An antibody Fv against a Paenibacillus MPN domain-containing protein

The starting design is an antibody Fv that sits across a helix of an MPN domain-containing protein from Paenibacillus, holding it between the heavy-chain CDRs and CDR-L3. All structures and binding effects described here are computed predictions, and none has been measured.

Target sequence: MKSQLLHITTQAYDRLIASCLEALPREACGILTGEQDIGKIIDVAAISNVHPSPSAAFAFAPDDWVKAYYRMQKSRQSLLGFFHSHPTSPPHPSTADELGIHTDDLLLSYWIISLQQPLQPEIQAYCYMNGCFQPAQWAIAD

Starting design: VH: QVQLQESGPGLVKPSETLSLTCTVSGFSVSGKIWHWVRQAPGKGLEWLGVILDDEDTFYNTPFTSRLTISVDTSKNQFSLKLSSVTAADTAVYYCARDRSMTFDHWGQGTLVTVSS VL: EIVLTQSPDFQSVTPKEKVTITCRASQSVSNFLHWYQQKPDQSPKLLIKHATELVSGIPSRFSGSGSGTDFTLTINSLEAEDAATYYCQQSLLLPLTFGQGTKLEIK

Here is the predicted structure of the unmutated complex.
Amino acid sequence: MKSQLLHITTQAYDRLIASCLEALPREACGILTGEQDIGKIIDVAAISNVHPSPSAAFAFAPDDWVKAYYRMQKSRQSLLGFFHSHPTSPPHPSTADELGIHTDDLLLSYWIISLQQPLQPEIQAYCYMNGCFQPAQWAIAD
Amino acid sequence: QVQLQESGPGLVKPSETLSLTCTVSGFSVSGKIWHWVRQAPGKGLEWLGVILDDEDTFYNTPFTSRLTISVDTSKNQFSLKLSSVTAADTAVYYCARDRSMTFDHWGQGTLVTVSS
Amino acid sequence: EIVLTQSPDFQSVTPKEKVTITCRASQSVSNFLHWYQQKPDQSPKLLIKHATELVSGIPSRFSGSGSGTDFTLTINSLEAEDAATYYCQQSLLLPLTFGQGTKLEIK
Repeated sequence: MKSQLLHITTQAYDRLIASCLEALPREACGILTGEQDIGKIIDVAAISNVHPSPSAAFAFAPDDWVKAYYRMQKSRQSLLGFFHSHPTSPPHPSTADELGIHTDDLLLSYWIISLQQPLQPEIQAYCYMNGCFQPAQWAIAD
Repeated sequence: QVQLQESGPGLVKPSETLSLTCTVSGFSVSGKIWHWVRQAPGKGLEWLGVILDDEDTFYNTPFTSRLTISVDTSKNQFSLKLSSVTAADTAVYYCARDRSMTFDHWGQGTLVTVSS
Repeated sequence: EIVLTQSPDFQSVTPKEKVTITCRASQSVSNFLHWYQQKPDQSPKLLIKHATELVSGIPSRFSGSGSGTDFTLTINSLEAEDAATYYCQQSLLLPLTFGQGTKLEIK
């Protein structure tokens, strides 16, 4: 049932947590990038959240998304995943998350960071497999 | 109201350079992201390239050696140069505004014919 | 490069029918798939963004569905003004690419 262990570098992990904390009380969101061959996340690009209700949902700011995309291409990295934070809820997909993200892409991971306890962030990663989001294990790997 | 209008010669000889200008009205060209897309007669849409708000550019692979996209903020225009053209470059050329890598505003298009 | 393949290439349709057009990507594009309408001698017009988001001002008879590699544009109760060529476009990976188009004509 478990597919694989997802890898993220220390630097990317630290950026991810910092980006989520800086957005409080709003949901942070953005992309996770790295080398496609290895599947290791080595970089994080936060994208401004322009959703009308940003404490409970997110939407990518269009210009920031475009810039993050082109920067990723310039650095010869590939898109490996997405992230967003939950300022006041557990790191589980909400109904809005499930309705907004339906993909058969086994190469992308979806990371949710709960900041219910900002000093002790709780992270859960997911893969979309067999028509549903399935929890995935992850580890820091330099 | 944002309006985009392509202008330039409708006929270009083989081996020469195709030059087009997109004039932007109702909106500043500065600080925005702009694309060129073309459509050969009776064919589909083909993305050519983009110029970012910092004037960095990305071109579709077949065009990397022949394509230049630039911005002239004083005239509120951006432009396309495509060098060493052949008959395969005959197409309607569109300028377009970027919104999350979609094209929410398009010019009317201008036909450029490459012929001896 | 991500190739988008539309089906059918051409369809002759009767007003008030339900019409479906499919777009298949050569690899996943998540929800970064968009639909355009192009009427004869006109510029393309954005209909749907991010697979399912209807653009403001587009009639509600248009809808989009799908994610990953398989996407559908649906026109519920076709109107004569909907005769056009429809294109899908992906924005996950450069170069940005379009499907080959689906032409709808009124019977």

Numbering runs sequentially along each chain, with no antibody scheme applied. Binder residues are marked heavy or light, and unmarked residues belong to the target.

Heavy Met101 lies against Trp65, Val66 and Tyr69, while heavy Val50, Leu52 and Phe58 gather around the target's Tyr70. Salt bridges join heavy Asp53 to Lys67 and heavy Asp56 to Lys74, and the CDR-L3 backbone hydrogen-bonds to Tyr69. Each mutant is made from, and compared with, the best design so far, called the reference.

1. Light p.Ser91Ala removes a hydroxyl from a CDR-L3 residue that only grazes Tyr69. The swap is predicted to be tolerated, and the reference stays. The alanine's backbone hydrogen-bonds to Tyr69 and contacts around Tyr70 reshuffle, suggesting that the hydroxyl contributes little.

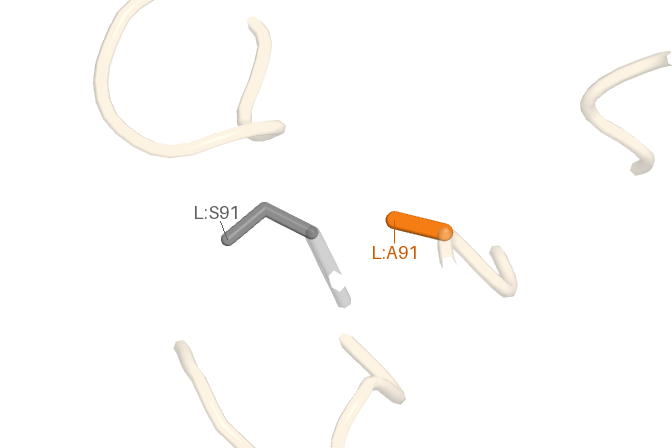
Light p.Ser91Ala, with the old side chain gray and the new one orange; target residues, blue in close-ups, are too distant to appear here. The close-ups each come from a single predicted structure, whose polar contacts are dashed; only those that persist from model to model count as bonds in the text.

2. Light p.Asn31Ser shortens a CDR-L1 residue with no persistent target contact. The calculation sees essentially no difference, so the swap is not kept. Serine makes no lasting contact either, and the shifts elsewhere around Tyr69 and Tyr70 apparently balance out.

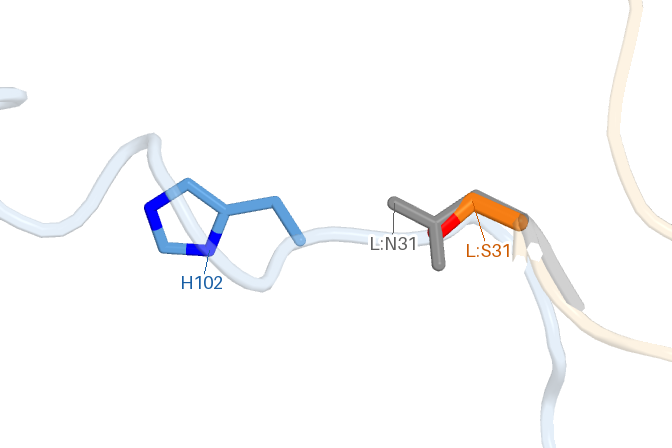
Light p.Asn31Ser near target His102, with the old binder superposed on the new pose.

3. Heavy p.Phe58Ile replaces a CDR-H2 ring resting on Tyr70 and Lys74. This is a predicted gain, and the mutant becomes the reference. Isoleucine keeps the Lys74 contact, while heavy Ile33 reaches Lys67 and Tyr70 and heavy His35 hydrogen-bonds to Tyr70. CDR-L3 loses its backbone bonds to Tyr69. A smaller side chain may let the heavy chain settle more comfortably against the helix.

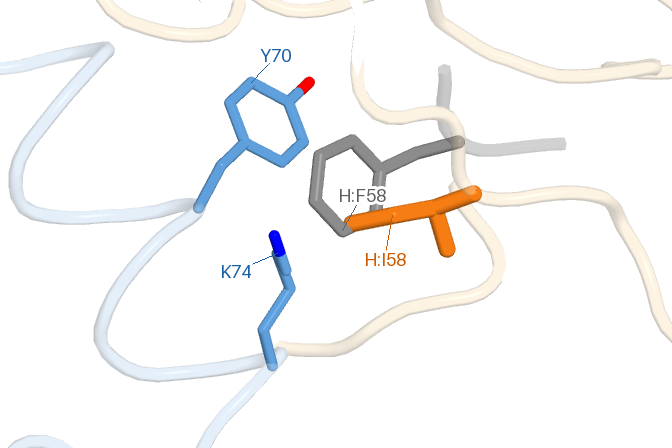
Heavy p.Phe58Ile with target Tyr70 and Lys74.

4. Heavy p.Met101Phe changes the CDR-H3 residue lying on Trp65, Val66 and Tyr69. The calculation strongly favors it, and it is carried into the new reference. Phenylalanine retains those partners and adds Tyr70, probably because a rigid, nonpolar ring fills this largely aromatic patch better than flexible methionine. Backbone hydrogen bonds also form from heavy Thr57 to Lys74 and from light Leu92 to Tyr69, although other heavy-chain contacts with Tyr70 fall away.

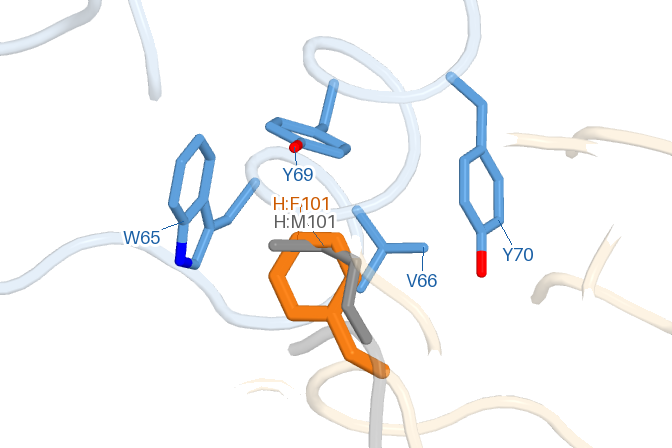
Heavy p.Met101Phe with target Trp65, Val66, Tyr69 and Tyr70.

5. Heavy p.Ile33Trp enlarges a CDR-H1 side chain that touches Asp63, Val66 and Lys67. A large predicted loss follows, leaving the reference in place. The Fv can no longer be placed reliably, so there are no new contacts to read; plausibly the indole is too big for this spot against the helix.

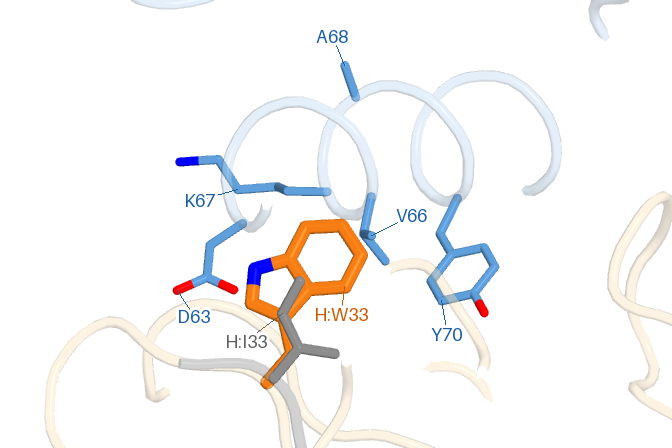
Heavy p.Ile33Trp superposed on the earlier design's pose, with target Asp63, Val66, Lys67, Ala68 and Tyr70.

6. Heavy p.Asp98Trp replaces a CDR-H3 aspartate that hydrogen-bonds to Tyr70 in the reference. It is predicted to be severely damaging and is dropped. No dependable binding mode emerges. Both the missing polar partner and the added bulk could contribute, and this mutant cannot separate them.

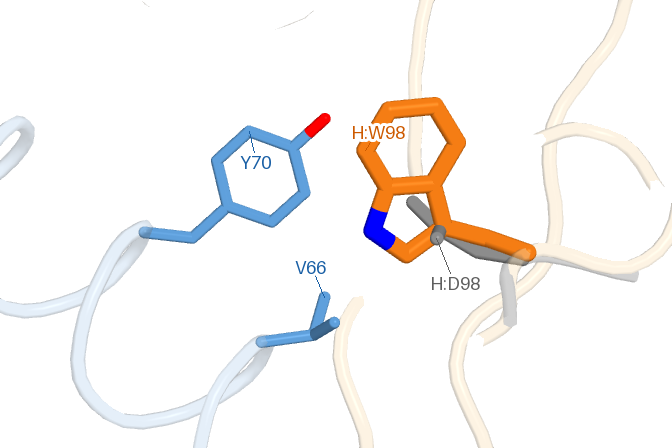
Heavy p.Asp98Trp with target Val66 and Tyr70.

7. Heavy p.Phe101Tyr adds a hydroxyl to the ring nestled among Trp65, Val66, Tyr69 and Tyr70. It is strongly disfavored by the calculation, so phenylalanine stays. Tyrosine keeps the same partners and even hydrogen-bonds to the Trp65 backbone, so the contacts alone do not explain the result. Perhaps stripping water from the hydroxyl costs more than that bond repays.

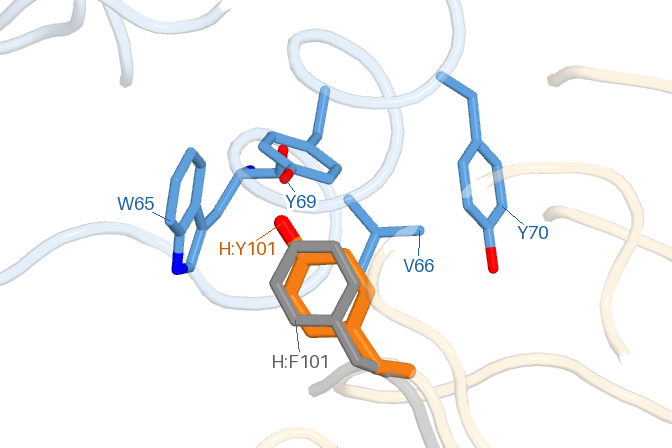
Heavy p.Phe101Tyr with target Trp65, Val66, Tyr69 and Tyr70.

8. Heavy p.His35Phe alters a CDR-H1 residue in only marginal contact with Tyr70. The predicted loss is large, and histidine is retained. The modelled complex is too uncertain to interpret. Histidine does hydrogen-bond to Tyr70 in some other mutants, and its smaller, polar ring may also support the surrounding loops.

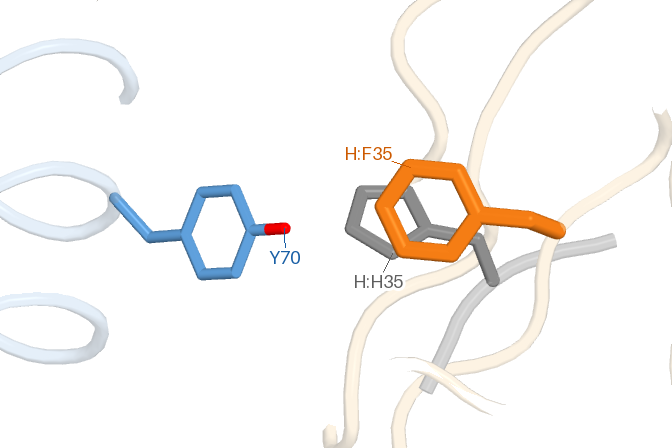
Heavy p.His35Phe with target Tyr70.

9. Heavy p.Phe101Lys puts a flexible, charged chain where the ring meets Trp65, Val66, Tyr69 and Tyr70. This swap is predicted to be highly damaging, and the reference holds. Lysine reaches Trp65 and Tyr69 but gives up Val66 and Tyr70. Taken with methionine and tyrosine, it suggests that the patch prefers a ring with no polar tip.

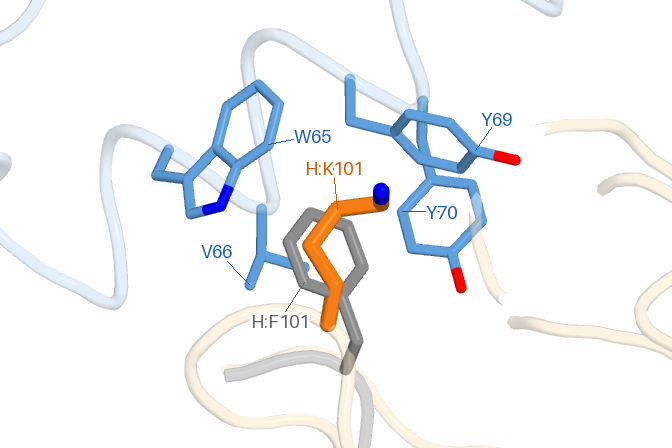
Heavy p.Phe101Lys with target Trp65, Val66, Tyr69 and Tyr70.

10. Light p.Leu94Val trims a CDR-L3 residue that leans on Tyr70 and Gln73 and hydrogen-bonds to Gln73 through its backbone. The result is a predicted loss, so leucine remains. Valine preserves all these contacts, but heavy Phe101 loses Tyr70 and heavy Ile33 trades Asp63 for Tyr70. The shorter side chain may pack less snugly and shift its neighbors.

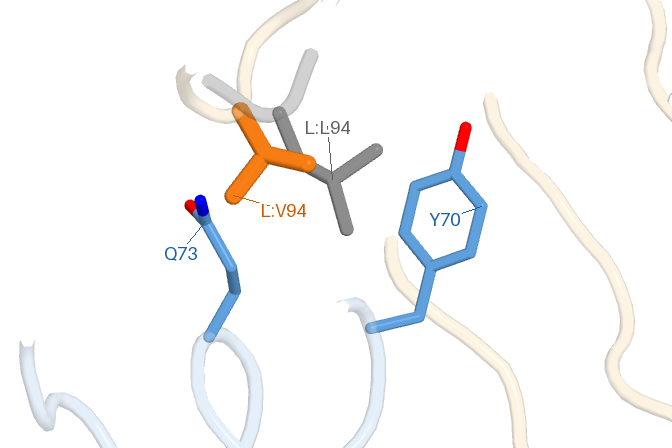
Light p.Leu94Val with target Tyr70 and Gln73.

11. Heavy p.Leu52Ile moves the branch point of a CDR-H2 side chain lying against Lys67 and Tyr70. It is predicted to be advantageous, and this mutant takes over as the reference. The contacts are unchanged and offer no explanation, though branching nearer the backbone might improve the fit or steady the strand.

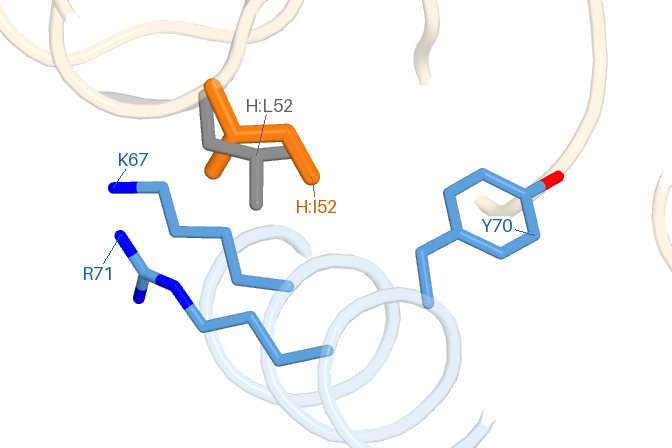
Heavy p.Leu52Ile with target Lys67, Tyr70 and Arg71.

12. Heavy p.Ile52Asp introduces a carboxylate at that same contact with Lys67 and Tyr70. The calculation disfavors it sharply, and isoleucine is kept. No trustworthy arrangement of the complex is found. Despite the positive charges nearby, this position probably needs nonpolar surface to cover the tyrosine ring and the lysine's hydrocarbon stem.

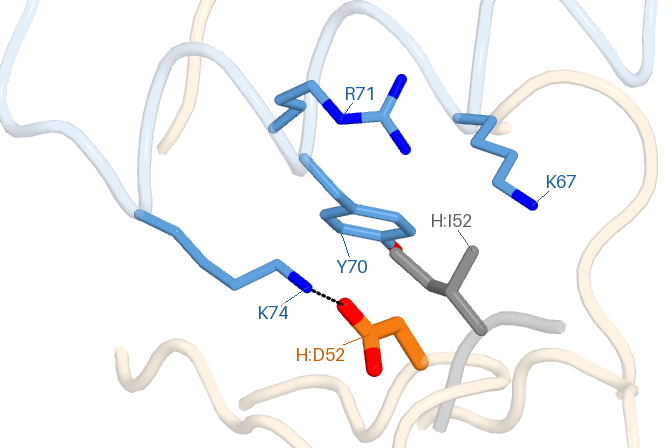
Heavy p.Ile52Asp with target Lys67, Tyr70, Arg71 and Lys74.

13. Heavy p.Gly31Leu adds a side chain to a CDR-H1 residue whose backbone hydrogen-bonds to Lys67. The predicted effect is neutral, and the reference is unchanged. The backbone bond survives and the leucine side chain finds no partner, which likely explains the indifference. Heavy Asp56 loses its salt bridge to Lys74 without evident cost.

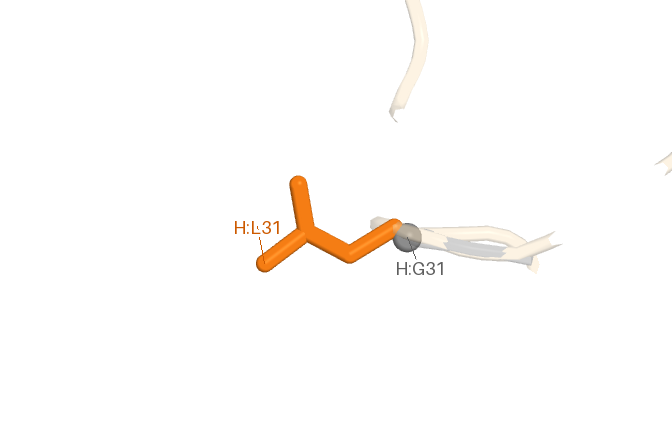
Heavy p.Gly31Leu, with no target residue near enough to be drawn.

14. Heavy p.Ile58Leu exchanges isomers at a position that touches both Tyr70 and Lys74 in the current reference. It is predicted to be tolerated but is not carried forward. Leucine touches only Lys74, and the salt bridge from heavy Asp56 to Lys74 again lapses. Either aliphatic shape seems adequate here.

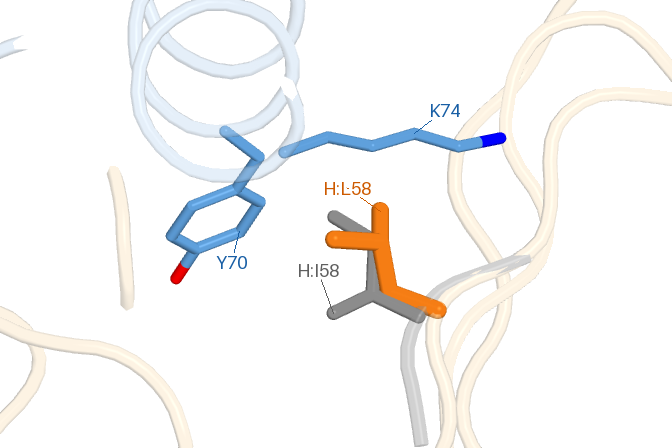
Heavy p.Ile58Leu with target Tyr70 and Lys74.

The best design of the series is heavy p.Leu52Ile + p.Phe58Ile + p.Met101Phe, with the light chain unchanged. It represents a large predicted gain over the start, and its interface is modelled with confidence.

Final design: VH: QVQLQESGPGLVKPSETLSLTCTVSGFSVSGKIWHWVRQAPGKGLEWLGVIIDDEDTIYNTPFTSRLTISVDTSKNQFSLKLSSVTAADTAVYYCARDRSFTFDHWGQGTLVTVSS VL: EIVLTQSPDFQSVTPKEKVTITCRASQSVSNFLHWYQQKPDQSPKLLIKHATELVSGIPSRFSGSGSGTDFTLTINSLEAEDAATYYCQQSLLLPLTFGQGTKLEIK

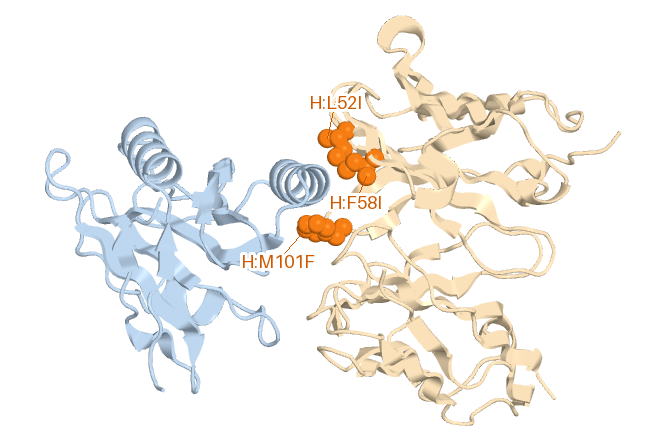
The whole final complex, with the target pale blue, the binder pale orange and the side chains that differ from the start as orange spheres.

The predictions favor a binder that covers the helix face formed by Trp65, Val66, Tyr69 and Tyr70 with well-fitted nonpolar side chains. Above all they favor phenylalanine at heavy 101, supported by isoleucine at heavy 33 and 52, isoleucine or leucine at heavy 58, and leucine at light 94. Around this core, the final model pairs heavy Asp53 and Asp56 with the target's basic Lys67, Arg71 and Lys74, although the bridge to Lys74 appears dispensable. The CDR-L3 backbone adds hydrogen bonds to Tyr69 and Gln73.

The calculation disfavors a hydroxyl or positive charge at heavy 101, an acid at heavy 52, tryptophan's bulk at heavy 33 and the shorter valine at light 94. It also favors keeping the polar heavy His35 and heavy Asp98 over the larger aromatics tried, even though neither is prominent in the final interface. Heavy 31, light 31 and light 91 accept the swaps tried, with no predicted benefit.